The target is a DUF3990 domain-containing protein from Lactococcus, and the sequence used here may be a single domain of it. The site spans helices and adjoining loops, where hydrophobic side chains lie among many acidic ones.

Target sequence: MDKELLGYHGTDQRSFDFIKRRGFRKQVSDNSFPNDLGLGAYFYTDRIKNEAKENAKKYVLRYKKSYVGKIVLEVPILVDEDKVLNFNENDTAETLEEFIRENRDSINKELEKYDSESSAFRRGNFDGIAIDLFIDYFGIAVDMIIKDTFTSFDDYQRSNFNNGREVCIKDTEVIDKKRICIVEHIY

Starting nanobody (VHH): QVQLVESGGGLVQAGGSLRLSCAASGFTISRYAMYWYRQAPGKEREWVAAISGLGIFIRYADSVKGRFTISRDNAKNTVYLQMNSLKPEDTAVYYCNVLIGKPLKGRDSYWGQGTQVTVSA

Numbering is sequential along each chain and follows no antibody scheme. All structures and binding outcomes described here are computed, not measured.

## Variant 1: L54F

The CDR2 edit L54F is predicted to weaken binding relative to the starting design. Like leucine, phenylalanine packs against target D136 and hydrogen-bonds to it through the backbone. The contacts do not explain the decline, though an aromatic ring offers a carboxylate little.

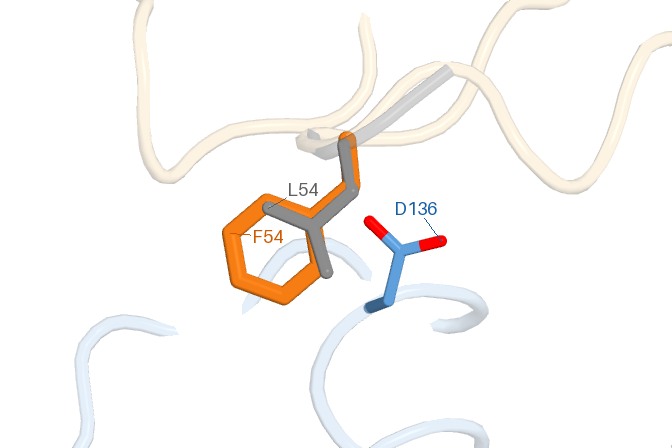
L54F beside target D136, with the old side chain gray, the new one orange and target residues blue. Only one of the repeated predictions is pictured each time, with dashes for its possible hydrogen bonds; only those that persist from model to model count as bonds in the text.

## Variant 2: L54R

L54R is predicted to be beneficial and becomes the running best. Arginine keeps the same contacts with target D136, while binder R59 loses its hydrogen bond to target Y137. No salt bridge appears in this model, but positive charge near an aspartate plausibly accounts for the gain.

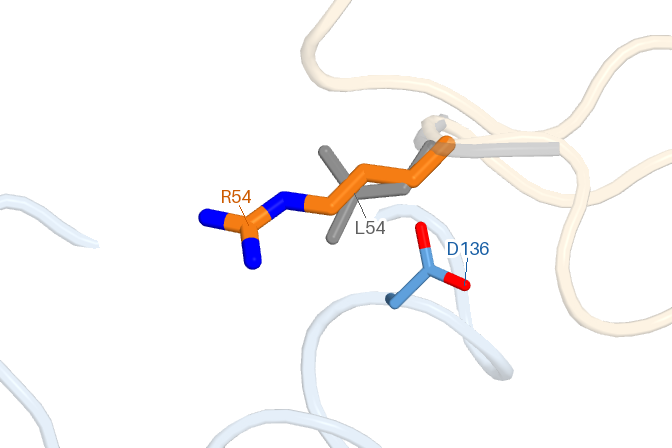
L54R beside target D136.

## Variant 3: R31Y, F57M, P103Y

Together, R31Y, F57M and P103Y are predicted to be strongly deleterious. The model cannot place this binder reliably, so its new contacts are unknown. The edits remove the R31 salt bridge to target D143, the F57 ring lying against target F99, S106, L133 and Y137, and the proline against target K83 and I140. None can be singled out.

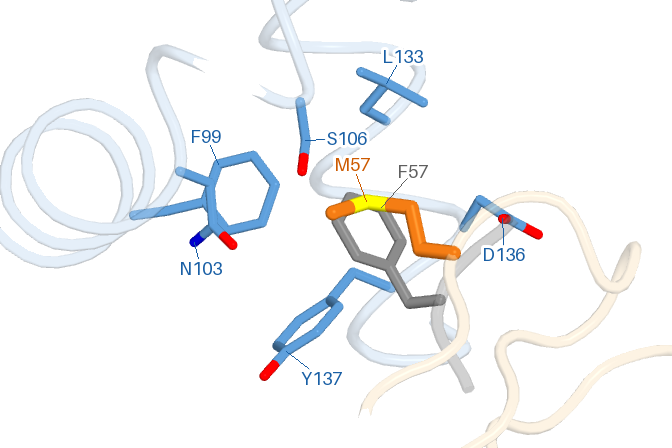
F57M with target F99, N103, S106, L133, D136 and Y137.

## Variant 4: A33L, S52T, F57R

Combining A33L, S52T and F57R is expected to hurt greatly, and again no dependable complex emerges. A33 only grazed the target, whereas S52 hydrogen-bonded to target D136. Putting a charge on the largely hydrophobic patch that held F57 is a possible cause, but the added bulk at 33 and 52 could also matter.

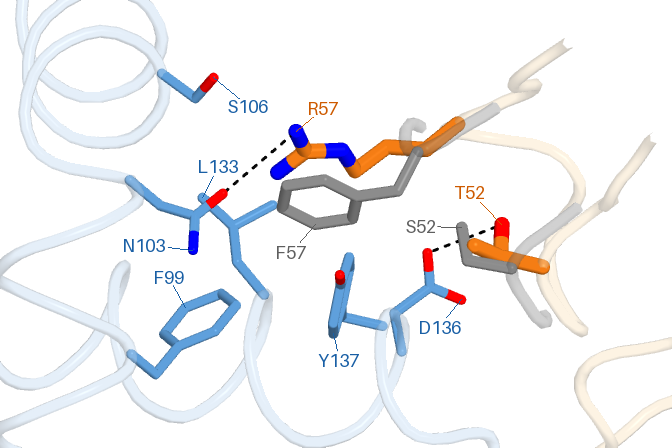
F57R and S52T near target F99, L133, D136 and Y137.

## Variant 5: P103N

Binding is predicted to weaken with the CDR3 edit P103N. Proline packed against target K83 and I140, while asparagine only brushes D82 and I140. Binder Y32 also loses its packing on target A141. A small polar side chain appears ill suited to this spot.

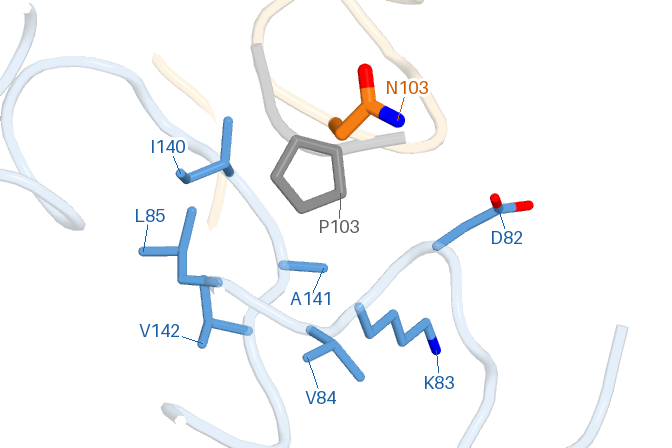
P103N near target D82, K83, I140 and A141.

## Variant 6: R31N, G55P, L99N

R31N, G55P and L99N are jointly predicted to weaken binding sharply. Asparagine at 31 gives up the salt bridge to target D143, the hydrogen bond to the V142 backbone and the packing on A141. Binder positions 55 and 99 make little contact before or after. The visible loss is therefore at 31, although proline could also strain CDR2.

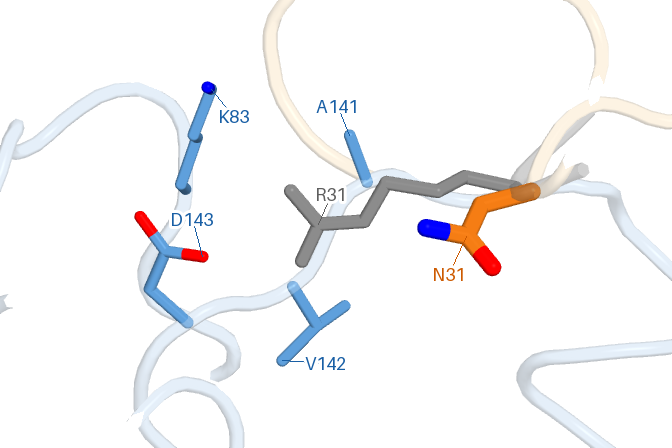
R31N with target K83, A141, V142 and D143.

## Variant 7: P103F

P103F is predicted to strengthen binding and joins R54 in the running best. The ring keeps contact with target I140 and reaches T95, F134 and F138, taking over from binder L104, which shifts to target D91. Binder K102 gains hydrogen bonds to the backbone of target E81 and V84. Covering the hydrophobic patch from position 103 seems to seat CDR3 better.

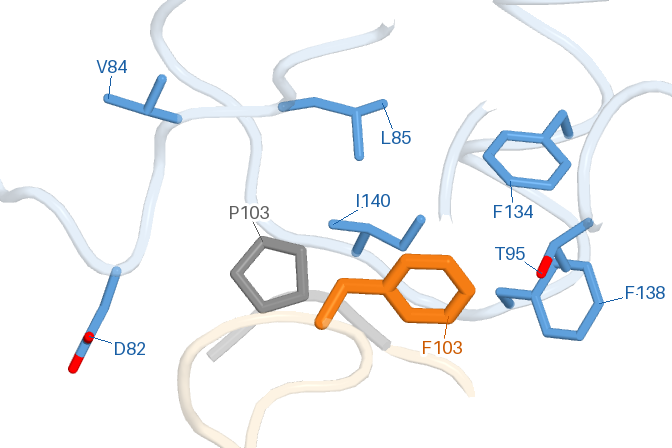
P103F with target T95, F134, F138 and I140.

## Variant 8: R31K, G53R, K102S

The set R31K, G53R and K102S is expected to hurt considerably. Lysine at 31 pairs with target D171 and abandons A141, V142 and D143. Serine at 102 still touches target D82 but loses the hydrogen bonds to E81 and V84. Arginine at 53 adds packing on target I135, D136 and G139 and a hydrogen bond to the I140 backbone, so the losses at 31 and 102 are the likelier causes.

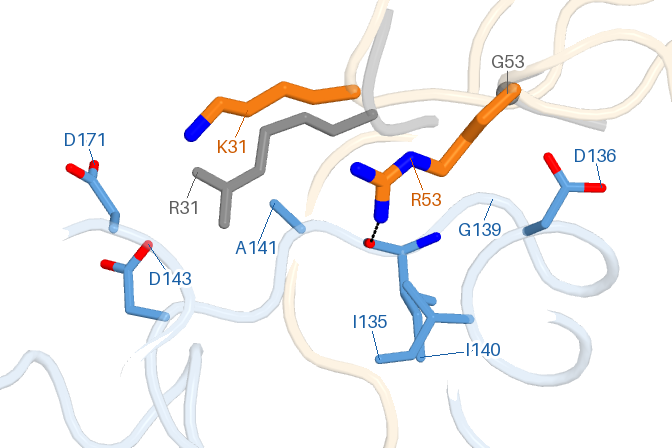
R31K and G53R near target I135, D136, I140, D143 and D171.

## Variant 9: G101E, L104K, K105R

A large loss of binding is predicted for G101E with L104K and K105R. E101 gains contacts with target I140 and A141, K104 forms salt bridges with target E89 and D91, and R105 pairs with E81 and D82 in place of D91. Meanwhile, binder R31 stops packing on target A141. The added contacts do not explain the result, though glutamate brings negative charge to an acidic site.

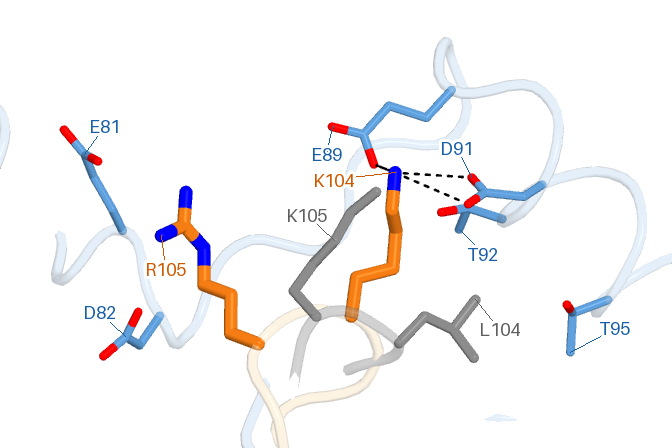
L104K and K105R with target E81, D82, E89 and D91.

## Variant 10: R54L, F103P, K105R

R54L, F103P and K105R together are predicted to be highly deleterious. Leucine loses the salt bridge that R54 makes with target D136 in the running best. Proline retains only target I140, leaving the hydrophobic patch to binder L104 again. R105 adds a salt bridge to target E89, which apparently cannot offset undoing both earlier gains.

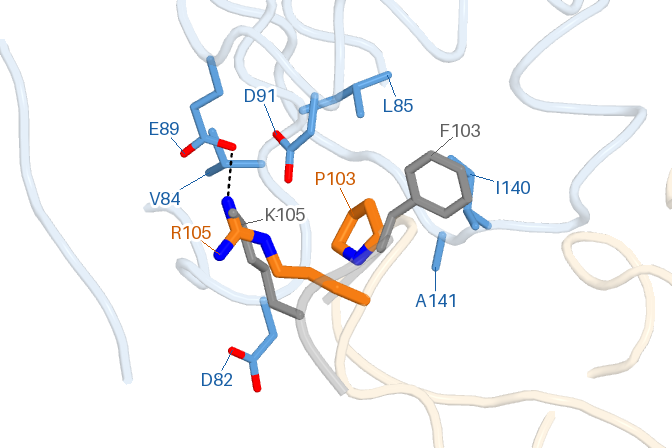
F103P and K105R near target E89, D91 and I140.

## Variant 11: R54L

On its own, R54L is expected to hurt. The backbone hydrogen bond and packing with target D136 remain, and only the salt bridge disappears. This supports charge as the reason arginine outperforms both leucine and phenylalanine here.

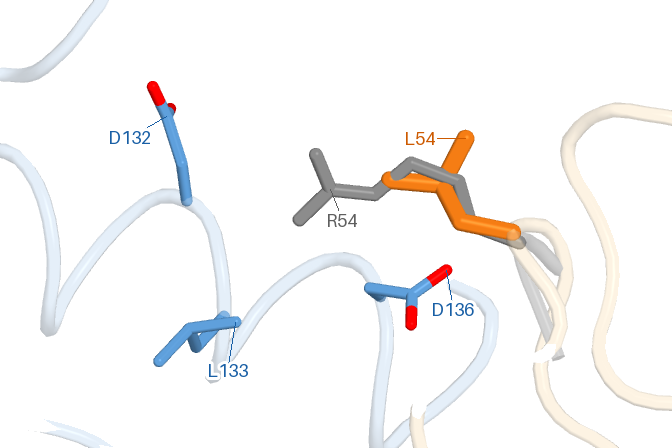
R54L with target D132, L133 and D136.

## Variant 12: G53R, F103L, K105R

G53R, F103L and K105R are expected to help as a group, and all pass into the running best. R53 packs on target I135, D136 and G139 and hydrogen-bonds to the backbone of D136 and I140. L103 lets go of target T95 but holds F134, F138 and I140, while R105 pairs with E89 as well as D91. Binder R31 and A33 gain backbone hydrogen bonds to target A141 and G139, respectively, suggesting a closer fit along that loop. No variant isolates any of these edits.

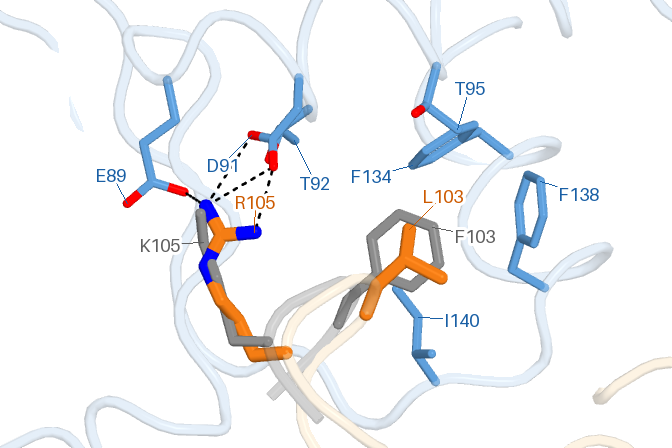
F103L and K105R with target E89, D91, F134, F138 and I140.

## Variant 13: R31Q, R53H, L103F

With R31Q, R53H and L103F, predicted binding weakens markedly. Glutamine hydrogen-bonds to target K83 and D143 but cannot form a salt bridge. Histidine loses target G139 and I140, and binder A33 loses its bond to G139. F103 regains target T95 and served well earlier, so the lost arginines are the more probable cause.

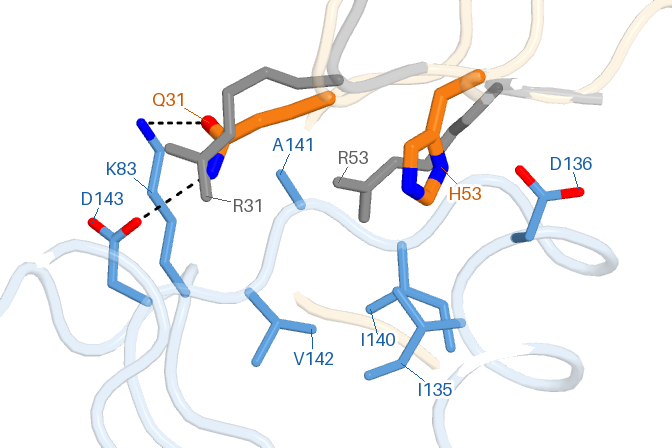
R31Q and R53H near target K83, I135, D136 and D143.

## Variant 14: S52D

S52D is predicted to be severely deleterious, leaving no trustworthy binding arrangement. Serine packed against target D136 and hydrogen-bonded to it. Aspartate would set one carboxylate against another, and that repulsion probably disrupts the CDR2 contact.

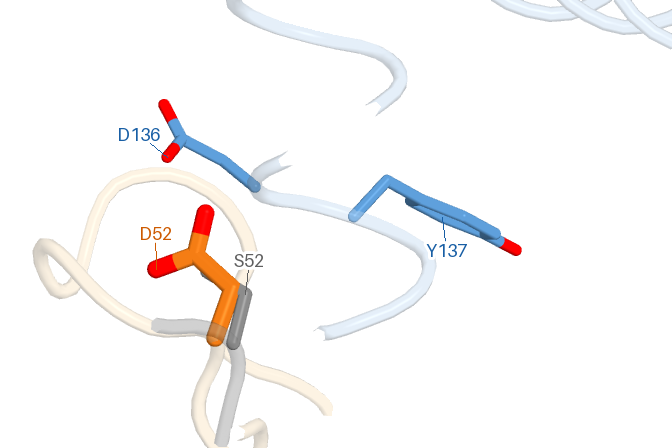
S52D with target D136 and Y137.

## Variant 15: R107K

The CDR3 edit R107K is predicted to weaken binding. Arginine hydrogen-bonded to the backbone of target F138 and packed on I140, whereas lysine scarcely reaches either. Binder R105 also loses its salt bridge to target E89. Since the charge is unchanged, the reach and shape of the guanidinium group seem to matter.

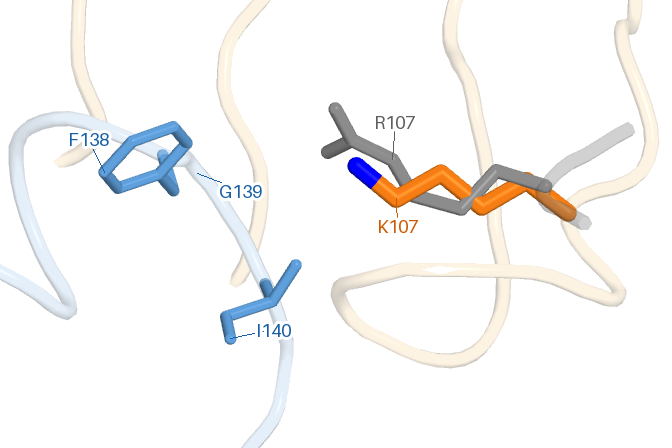
R107K with target F138, G139 and I140.

## Variant 16: F57Q

F57Q is expected to hurt substantially. Glutamine still packs on target Y137 and gains hydrogen bonds to D136 and the L133 backbone, but it loses the packing on F99, S106 and L133. The backbone bonds from binder R31 and A33 also vanish. Polar contacts appear to be a poor exchange for an aromatic ring here.

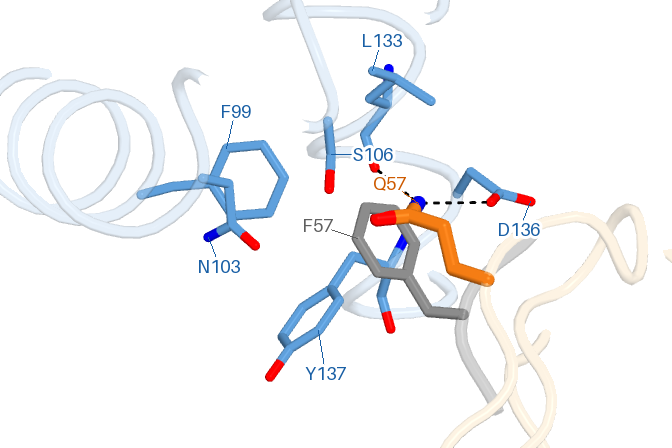
F57Q with target F99, S106, L133, D136 and Y137.

## Variant 17: A33L

The CDR1 edit A33L is predicted to be deleterious. Leucine keeps the backbone hydrogen bond to target G139 and adds packing on F138 and G139, but binder R107 loses its packing on target I140. The larger side chain may crowd a region that already fits closely.

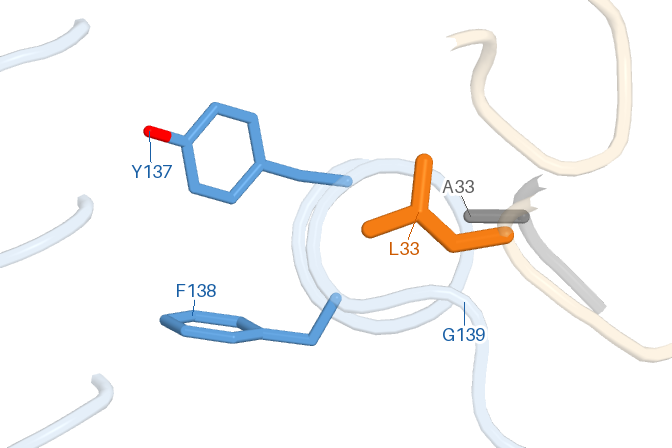
A33L with target Y137, F138 and G139.

## Overall best design

Variant 12 is the best overall, carrying G53R, L54R, P103L and K105R relative to the start. It is predicted to bind far better than the starting design, and its interface is modelled with confidence.

Final sequence: QVQLVESGGGLVQAGGSLRLSCAASGFTISRYAMYWYRQAPGKEREWVAAISRRGIFIRYADSVKGRFTISRDNAKNTVYLQMNSLKPEDTAVYYCNVLIGKLLRGRDSYWGQGTQVTVSA

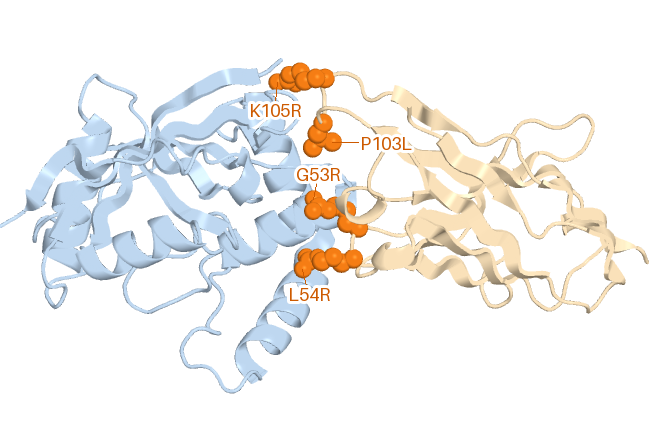
The final complex, with the target pale blue, the binder pale orange and side chains that differ from the start as orange spheres.

## What the target favors

The predictions favor positive charge facing the target's acidic residues: binder R31 at D143, R54 at D136, and R105 at E89 and D91. Target D136 anchors CDR2, also engaging binder S52 and R53. The support for R54 is direct, while that for R31, R53 and R105 comes from combined edits.

The hydrophobic patches favor an aromatic ring at binder 57, against target F99, L133 and Y137, and leucine or phenylalanine at 103, against target F134, F138 and I140. The target backbone from F138 to V142 supplies hydrogen bonds to binder R31, A33, R53 and R107, and binder K102 bonds to the backbone of target E81.

The predictions disfavor an acid at binder 52, hydrophobic residues at 54, small or polar residues on the hydrophobic patches, extra bulk at 33 and lysine at 107. Every variant that replaces R31 also fares much worse, though always alongside other edits.